# Fitting a helical minibinder to a truncated hemoglobin

A protein surface that mixes aromatic rings with charged side chains and exposed backbone poses an awkward problem. A binder has to cover the oily parts without stranding polar groups that would otherwise bond to water. The site examined here, on a group 1 truncated hemoglobin from Planctomycetota, presented such a mixture, with phenylalanine-rich helices bordered by loops.

The target sequence: MNDESKELFERLGGTEAIAEIVNEMYRRVLADEELGPFFKDIPMDRVRKMQLQFLASALDGPVEYTGAELSSVHAGRGITSRHFAKFCGHFADAMEDCGASKRDVDDALARLATYKDKITGDSNVDG

The starting design, an 86-residue minibinder that met the target with two helices: PSLEERIRAAEAYIRLLQALHQEFIDFLREVEQEQLREARGKGSEAEIRDVESRFRFLFNLINLIYDAVMDYNHRQLERLKRELAQ

In silico complex, binder last:
């Protein structure tokens, strides 16, 4: 039973609304002086399509999220953590521009990027 | 829906997310290899390093998001299975 997940997906406006959010998010990301260069020569139509498919599925899924796993954040950890934080910010701003409420934005981010400290620089890859 | 139906739905959902993620990874690897072939054809070590750095970021971004979503889904699936077994 996945009533909460379907309610969020429906509250956002379904697949059509998610597509608008993804398009706006990537417009912002590509214009960002720090993030844009990472996408050099990438076929962005394919990226947006694949991201839409994943996000639509993740928001419509059968699981509940409580938010408890996001209890800590490590500030200033490195380029990778800052770049990811900027990416998430553009996602949130795109959702807001497309009419999402603050609660829905927080809910969506919790479902998709729950391990902020895992992302923000505790990684040894680019630390 | 029954507990068994919920478990089957969660398993199907996990398989869908795995397939979407693999498709995205395969796509990015194809683009990376094309850019690497071009950089190597020019003999430019700077361009090779640039391609590697950019795709490291892209793979990191996609994998970390995927890992977080999958970890949560796997824990919920295991919780349902434990409930069924009792």
């Amino acid at each position: 039973m996945n009533d909460e997940s379907k309610e969020l997906f429906e509250r956002l406006g379904g697949t059509e609304a998610i597509a608008e959010i993804v398009n706006e998010m990537y417009r912002r990301v590509l214009a960002d002086e720090e993030l844009g260069p990472f996408f050099k020569d990438i076929p962005m139509d394919r990226v947006r399509k694949m991201q839409l498919q994943f996000l639509a599925s993740a928001l419509d899924g059968p699981v509940e999220y409580t938010g408890a796993e996001l209890s800590s954040v490590h500030a200033g950890r490195g380029i990778t953590s800052r770049h990811f934080a900027k990416f998430c910010g553009h996602f949130a701003d795109a959702m807001e521009d497309c009419g999402a409420s603050k609660r829905d934005v927080d809910d969506a981010l919790a479902r998709l990027a729950t391990y902020k400290d895992k992302i923000t620089g505790d990684s040894n890859v680019d630390g | 829906p029954s507990l068994e139906e919920r478990i089957r739905a969660a398993e199907a959902y996990i398989r869908l997310l795995q397939a979407l993620h693999q498709e995205f990874i395969d796509f990015l690897r194809e683009v990376e290899q094309e850019q690497l072939r071009e950089a190597r054809g020019k003999g430019s070590e700077a361009e090779i390093r640039d391609v590697e750095s950019r795709f490291r970021f892209l793979f990191n971004l996609i994998n970390l998001i995927y890992d977080a979503v999958m970890d949560y889904n796997h824990r919920q699936l295991e919780r349902l299975k434990r409930e069924l077994a009792q």

All structures and outcomes here were computed, and none was checked by experiment. Each design made one replacement in the template, meaning the best design up to that point, and was ranked against it.

## 1. Gln76 to Met

Replacing Gln76 with Met, in the binder's second helix, left the ranking about the same. Glutamine had rested against target Val63, whereas methionine found no consistent partner, suggesting that the old contact mattered little. The starting design remained the template.

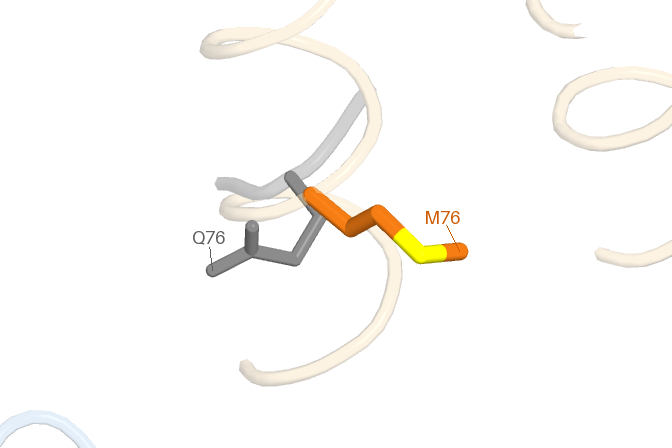
Gln76 to Met, with the old binder laid onto the new pose, the old side chain gray and the new one orange; target residues, blue in other close-ups, were too distant to draw. Only one of the repeated predictions is pictured each time, with dashes for its possible hydrogen bonds; only those that persist from model to model count as bonds in the text.

## 2. Asn73 to Glu

Changing Asn73 to Glu brought neither a predicted gain nor a loss. Asparagine had only grazed target Val63, and glutamate similarly brushed target Ala58. This second-helix position was probably peripheral enough to tolerate a charge.

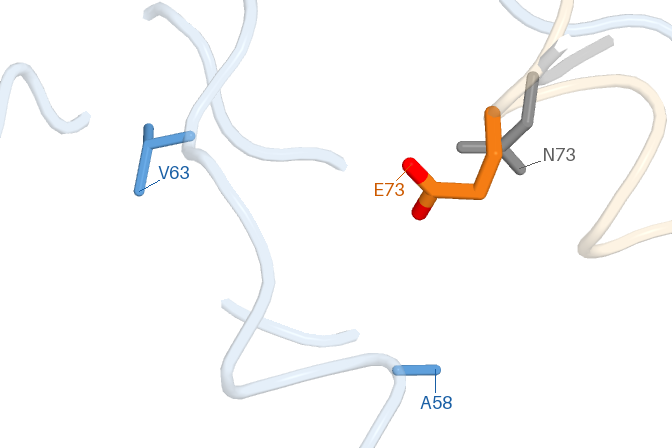
Asn73 to Glu beside target Ala58 and Val63.

## 3. Leu61 to Lys

The Leu61 to Lys design ranked level with the template. Leucine had lain against target Phe84 and Phe87, and lysine kept only Phe87. Its long hydrocarbon stem may have stood in for part of the leucine.

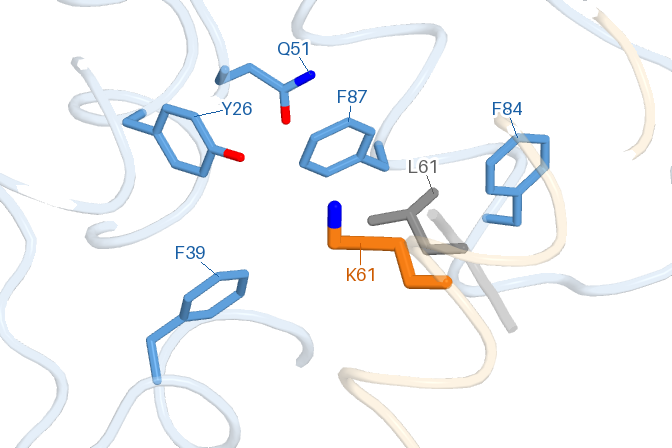
Leu61 to Lys among target residues including Phe39, Phe84 and Phe87.

## 4. Arg54 to Lys

Replacing Arg54 with Lys, in the second helix, caused a large predicted loss. Arginine had contacted target Phe38 and Lys40 and hydrogen-bonded to the Lys40 backbone. Lysine bonded to the backbone of target Phe38 instead, the binder shifted, and binder Gln35 also lost its bond to target Lys40.

New contacts elsewhere did not compensate. Positive charge alone seemed insufficient, perhaps because the loop favored arginine's reach and broad hydrogen-bonding tip.

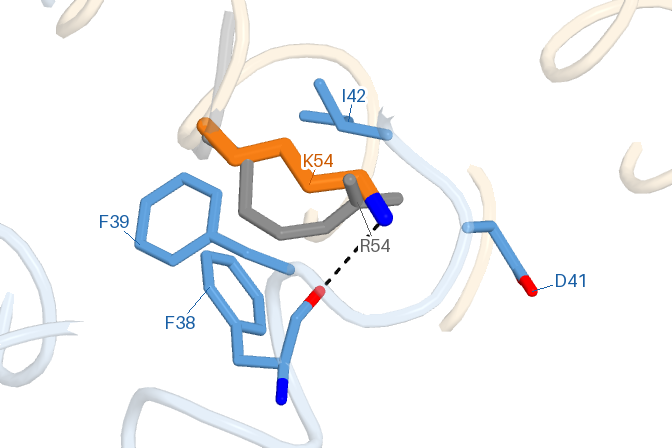
Arg54 to Lys near target Phe38, Phe39, Asp41 and Ile42, with the old binder laid onto the new pose.

## 5. Phe24 to Val

With Phe24 changed to Val in the first helix, the design ranked worse. Both side chains touched target Met50, but the binder moved, losing contacts with target Phe84 and Leu112 and the bond from its Gln35 to target Lys40. The larger ring may have helped seat the whole binder.

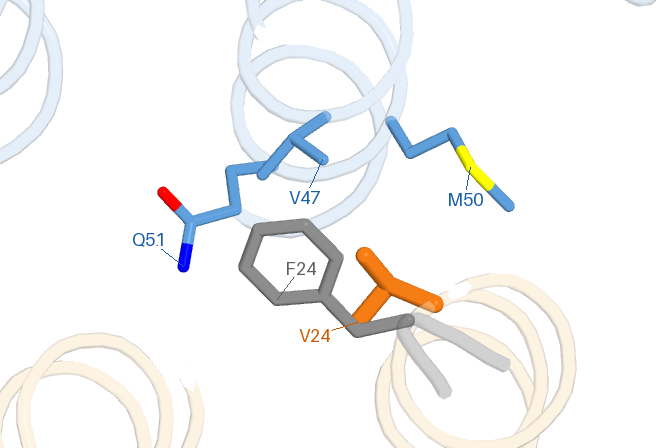
Phe24 to Val beside target Val47, Met50 and Gln51.

## 6. Val69 to Asp

Val69 to Asp made no clear difference to the ranking. The second helix exchanged nonpolar contacts with target Phe54 and Leu112 for a hydrogen bond to target Ser57. The pose changed, and binder Tyr13 lost its hold on target Ala58. The new bond may have offset these losses.

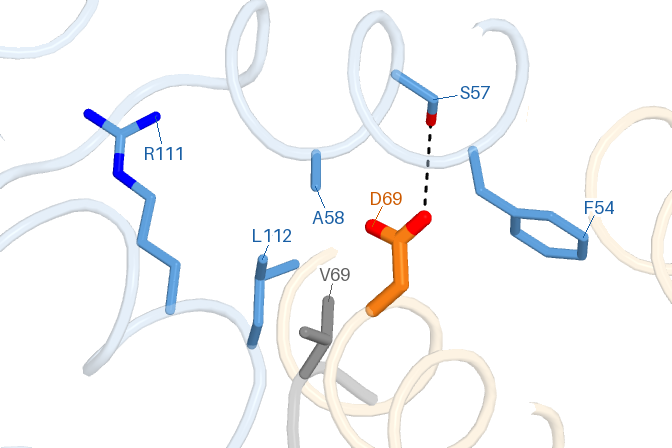
Val69 to Asp among target residues including Phe54, Ser57 and Leu112.

## 7. Asn60 to Ser

Replacing Asn60 with Ser was neutral by the score. Asparagine had no lasting partner, while serine met target Ile79 in a shifted pose. Other contacts came and went with no apparent net benefit.

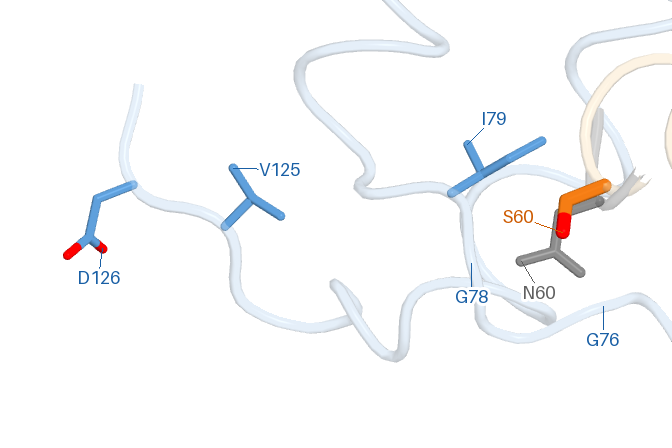
Asn60 to Ser near target residues including Gly78, Ile79 and Val125.

## 8. Arg54 to Trp

The Arg54 to Trp design ranked far worse. It could not be placed reliably on the target, so there were no new contacts to interpret. A bulky, rigid ring was presumably a poor substitute for the flexible arginine that reached the backbone of target Lys40.

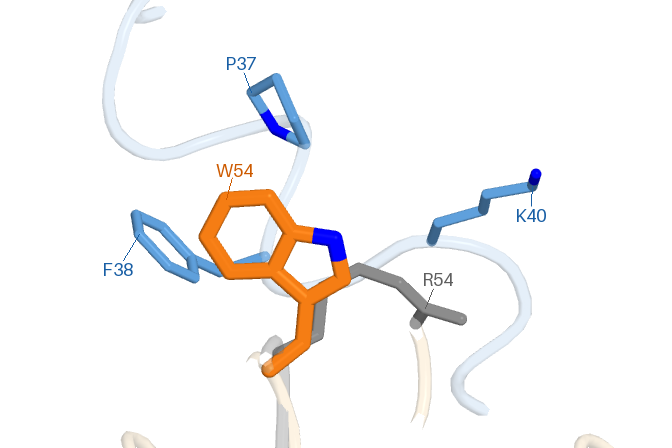
Arg54 to Trp, laid onto the template's pose beside target Pro37, Phe38 and Lys40.

## 9. Phe57 to Ile

After Phe57 was changed to Ile, the ranking held steady. Isoleucine preserved the contacts with target Phe38 and His83, suggesting that this second-helix position did not need an aromatic ring.

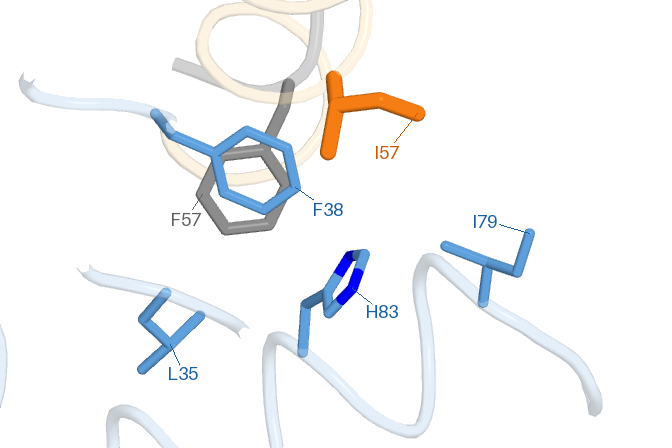
Phe57 to Ile beside target Leu35, Phe38, Ile79 and His83.

## 10. Asp50 to Tyr

Asp50 to Tyr produced no appreciable predicted change. A glancing contact with target Lys40 became an equally faint one with target Pro37. The binder shifted and its Arg54 added bonds to the backbone of target Pro37 and Phe38, but contacts with target Ala58 and Leu112 were lost. Extra hydrogen bonds did not guarantee a higher rank.

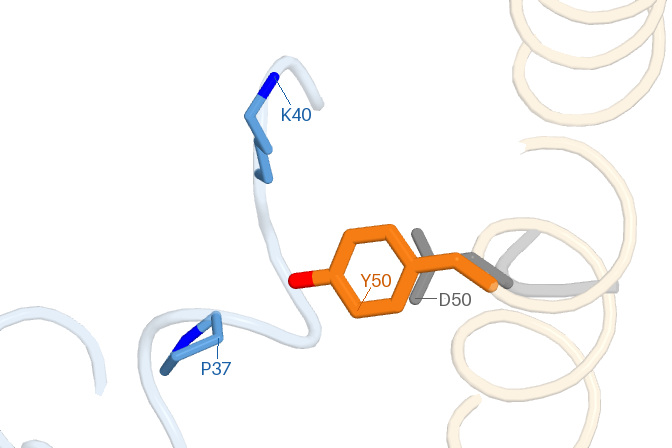
Asp50 to Tyr near target Pro37 and Lys40.

## 11. Phe57 to Val

Replacing Phe57 with Val gave a design comparable to the template. Valine kept target Phe38 but no longer reached His83, while binder Ile65 picked up target Phe87. Even a modest nonpolar side chain appeared sufficient here.

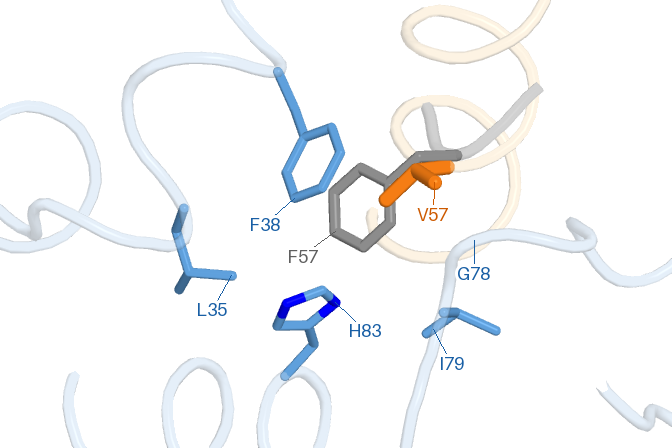
Phe57 to Val among target residues including Phe38, Ile79 and His83.

## 12. Arg54 to Gln

The Arg54 to Gln design was far inferior by the score, and no trustworthy arrangement of the complex emerged. Glutamine can donate hydrogen bonds, but it is neutral and shorter than arginine. Together with the lysine and tryptophan results, this suggested that the contact at target Lys40 depended on arginine's particular combination of length, shape and charge.

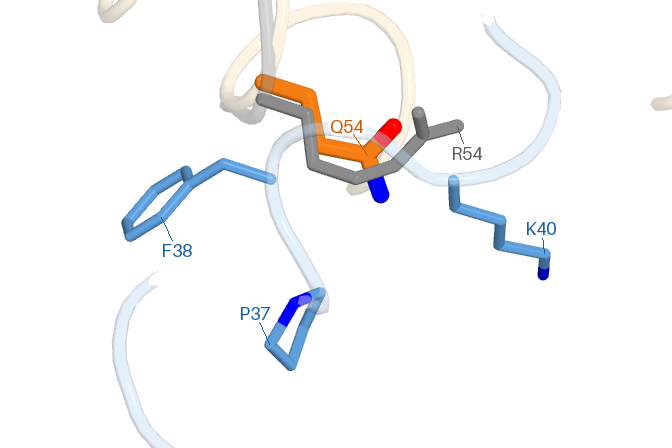
Arg54 to Gln, laid onto the template's pose near target Pro37, Phe38 and Lys40.

## 13. Gln35 to Asp

Changing Gln35 to Asp in the first helix led to a large predicted loss. Glutamine had hydrogen-bonded to the backbone of target Lys40 and Asp41. Aspartate gave up those bonds and put a negative charge near that of target Asp41. Lost bonding and repulsion probably both contributed.

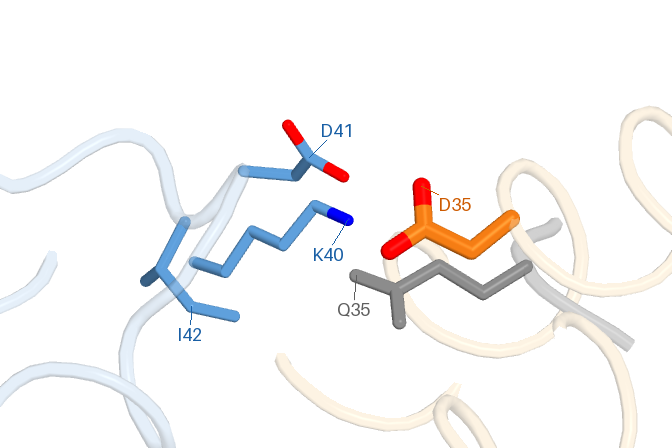
Gln35 to Asp beside target Lys40, Asp41 and Ile42.

## 14. Ala68 to Ser

Replacing Ala68 with Ser brought a predicted gain, and this design became the template. Alanine had made no consistent contact from the second helix, whereas serine lightly touched target Leu112 and Ala113. A small hydroxyl may have suited the neighboring loop, though such faint contacts did not fully explain the gain.

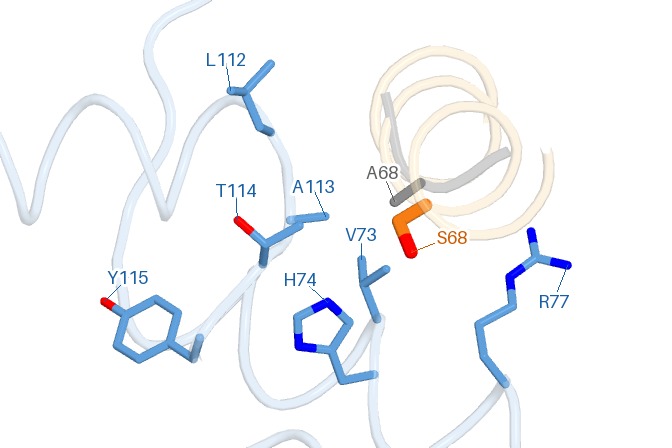
Ala68 to Ser near target residues including Leu112, Ala113 and Thr114.

## 15. Gln76 to Tyr

The Gln76 to Tyr design ranked better, and Tyr76 joined Ser68 in the template. In the Ser68 design, glutamine had merely skimmed target Glu69. Tyrosine settled against target Pro62, plausibly because a flat aromatic face pairs well with a proline ring. The flexible methionine tried earlier had found no such contact.

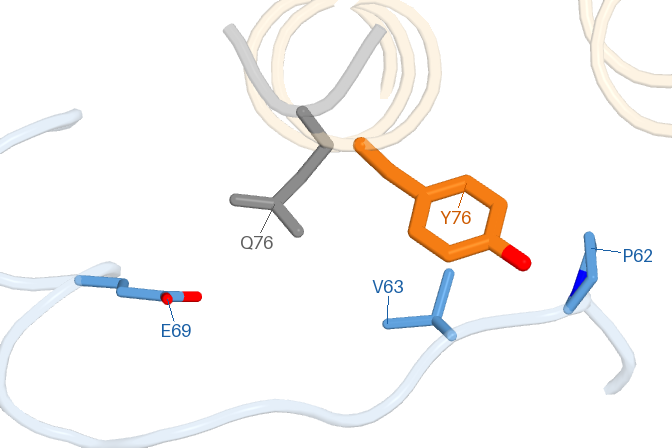
Gln76 to Tyr beside target Pro62, Val63 and Glu69.

## 16. Tyr76 to Phe

Changing Tyr76 to Phe left the ranking essentially unchanged. Phenylalanine kept target Pro62 and also touched Val63 and Glu64, implying that the ring mattered more than the hydroxyl. The template retained tyrosine.

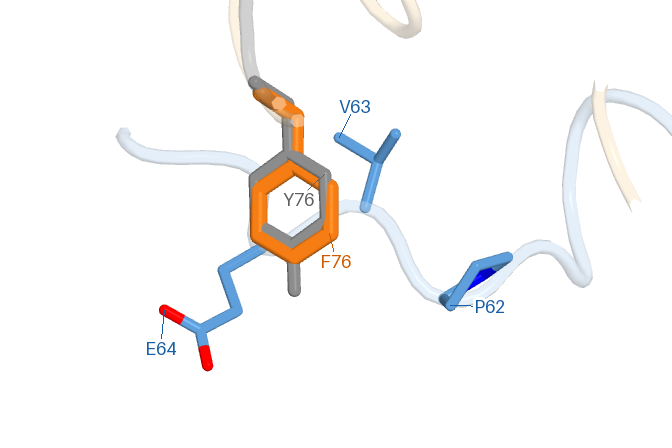
Tyr76 to Phe beside target Pro62, Val63 and Glu64.

## 17. Ile62 to Tyr

With Ile62 replaced by Tyr, the design was superior by the score and became the template. Isoleucine had lacked a regular partner. Tyrosine reached from the second helix to target Phe39 and Gln51 and hydrogen-bonded to target Tyr26. Its ring and polar tip appeared to suit this mixed patch, although new contacts elsewhere, including binder His21 with target Phe54, may have helped.

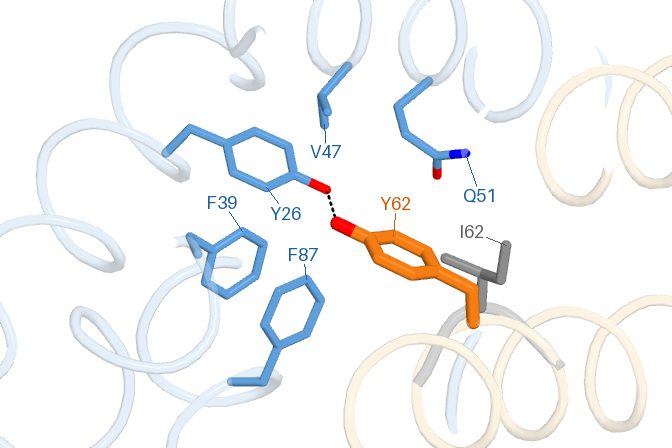
Ile62 to Tyr among target residues including Tyr26, Phe39 and Gln51.

## 18. Tyr72 to His

Tyr72 to His ranked about even with the template and was not carried forward. Histidine preserved the hydrogen bond to the backbone of target Glu64 but lost touch with target Ala110 and Arg111. Nearby, binder Ser68 gained bonds to the backbone of target Arg111 and Ala113, possibly compensating.

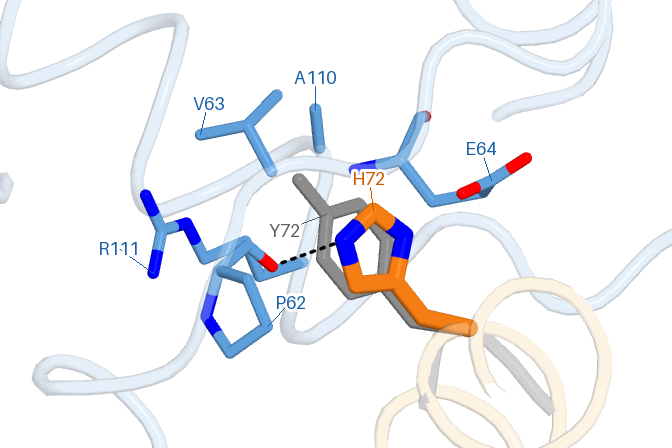
Tyr72 to His near target residues including Glu64, Ala110 and Arg111.

## 19. Gln35 to Arg

Replacing Gln35 with Arg gave no clear predicted change, so glutamine stayed. Arginine lay against target Asp41 and kept the bond to its backbone, though not the one to target Lys40. Elsewhere, binder Tyr72 lost target Glu64. Unlike aspartate, arginine could still donate hydrogen bonds and would not repel target Asp41, which may explain why it was tolerated.

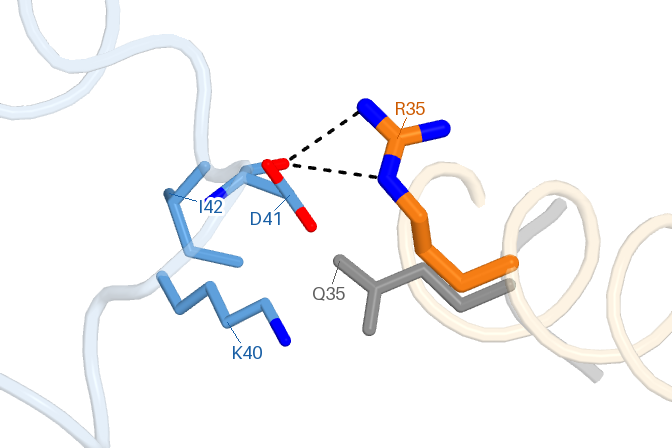
Gln35 to Arg beside target Lys40, Asp41 and Ile42.

## What this target wants from a binder

The best of the series was design 17, which combined Ala68 to Ser, Gln76 to Tyr and Ile62 to Tyr. It ranked far better than the start, and its interface was predicted with confidence.

Its sequence: PSLEERIRAAEAYIRLLQALHQEFIDFLREVEQEQLREARGKGSEAEIRDVESRFRFLFNLYNLIYDSVMDYNHRYLERLKRELAQ

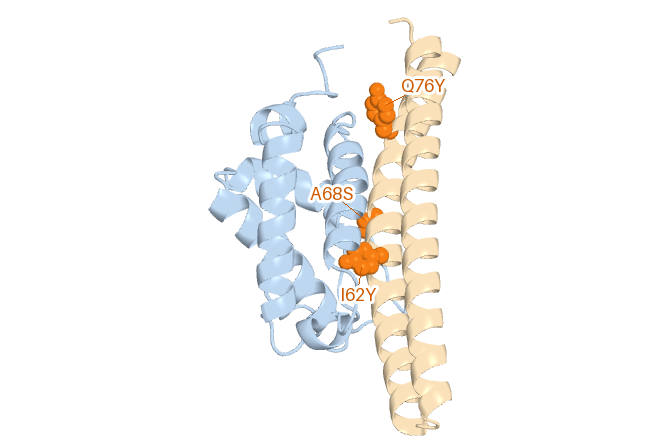
The whole final complex, with the target pale blue, the binder pale orange and the side chains that differ from the start as orange spheres.

The predictions favored hydrogen-bond donors facing the target's Lys40 and Asp41 loop. At binder position 54, arginine far outranked every alternative tried, even lysine. Binder position 35 accepted glutamine or arginine.

Across the target's helices, they favored a large nonpolar side chain at binder position 24, beside target Met50, and tyrosine at binder position 62, reaching target Tyr26. Binder position 57 tolerated smaller nonpolar residues, while 61 and 69 each accepted a charged one. Binder Tyr13, Leu17, Leu20, Phe27 and Leu58 also lined the modelled interface, but were never varied.

At the other end of the site, the predictions preferred serine to alanine at binder position 68, which bonded to the backbone of target Thr114 in the final model. They also favored an aromatic ring at binder position 76, against target Pro62. Either tyrosine or histidine served at binder position 72.

The changes to avoid in the binder, by these predictions, were replacing Arg54, shrinking Phe24 to valine and placing a short acidic side chain at position 35, next to target Asp41.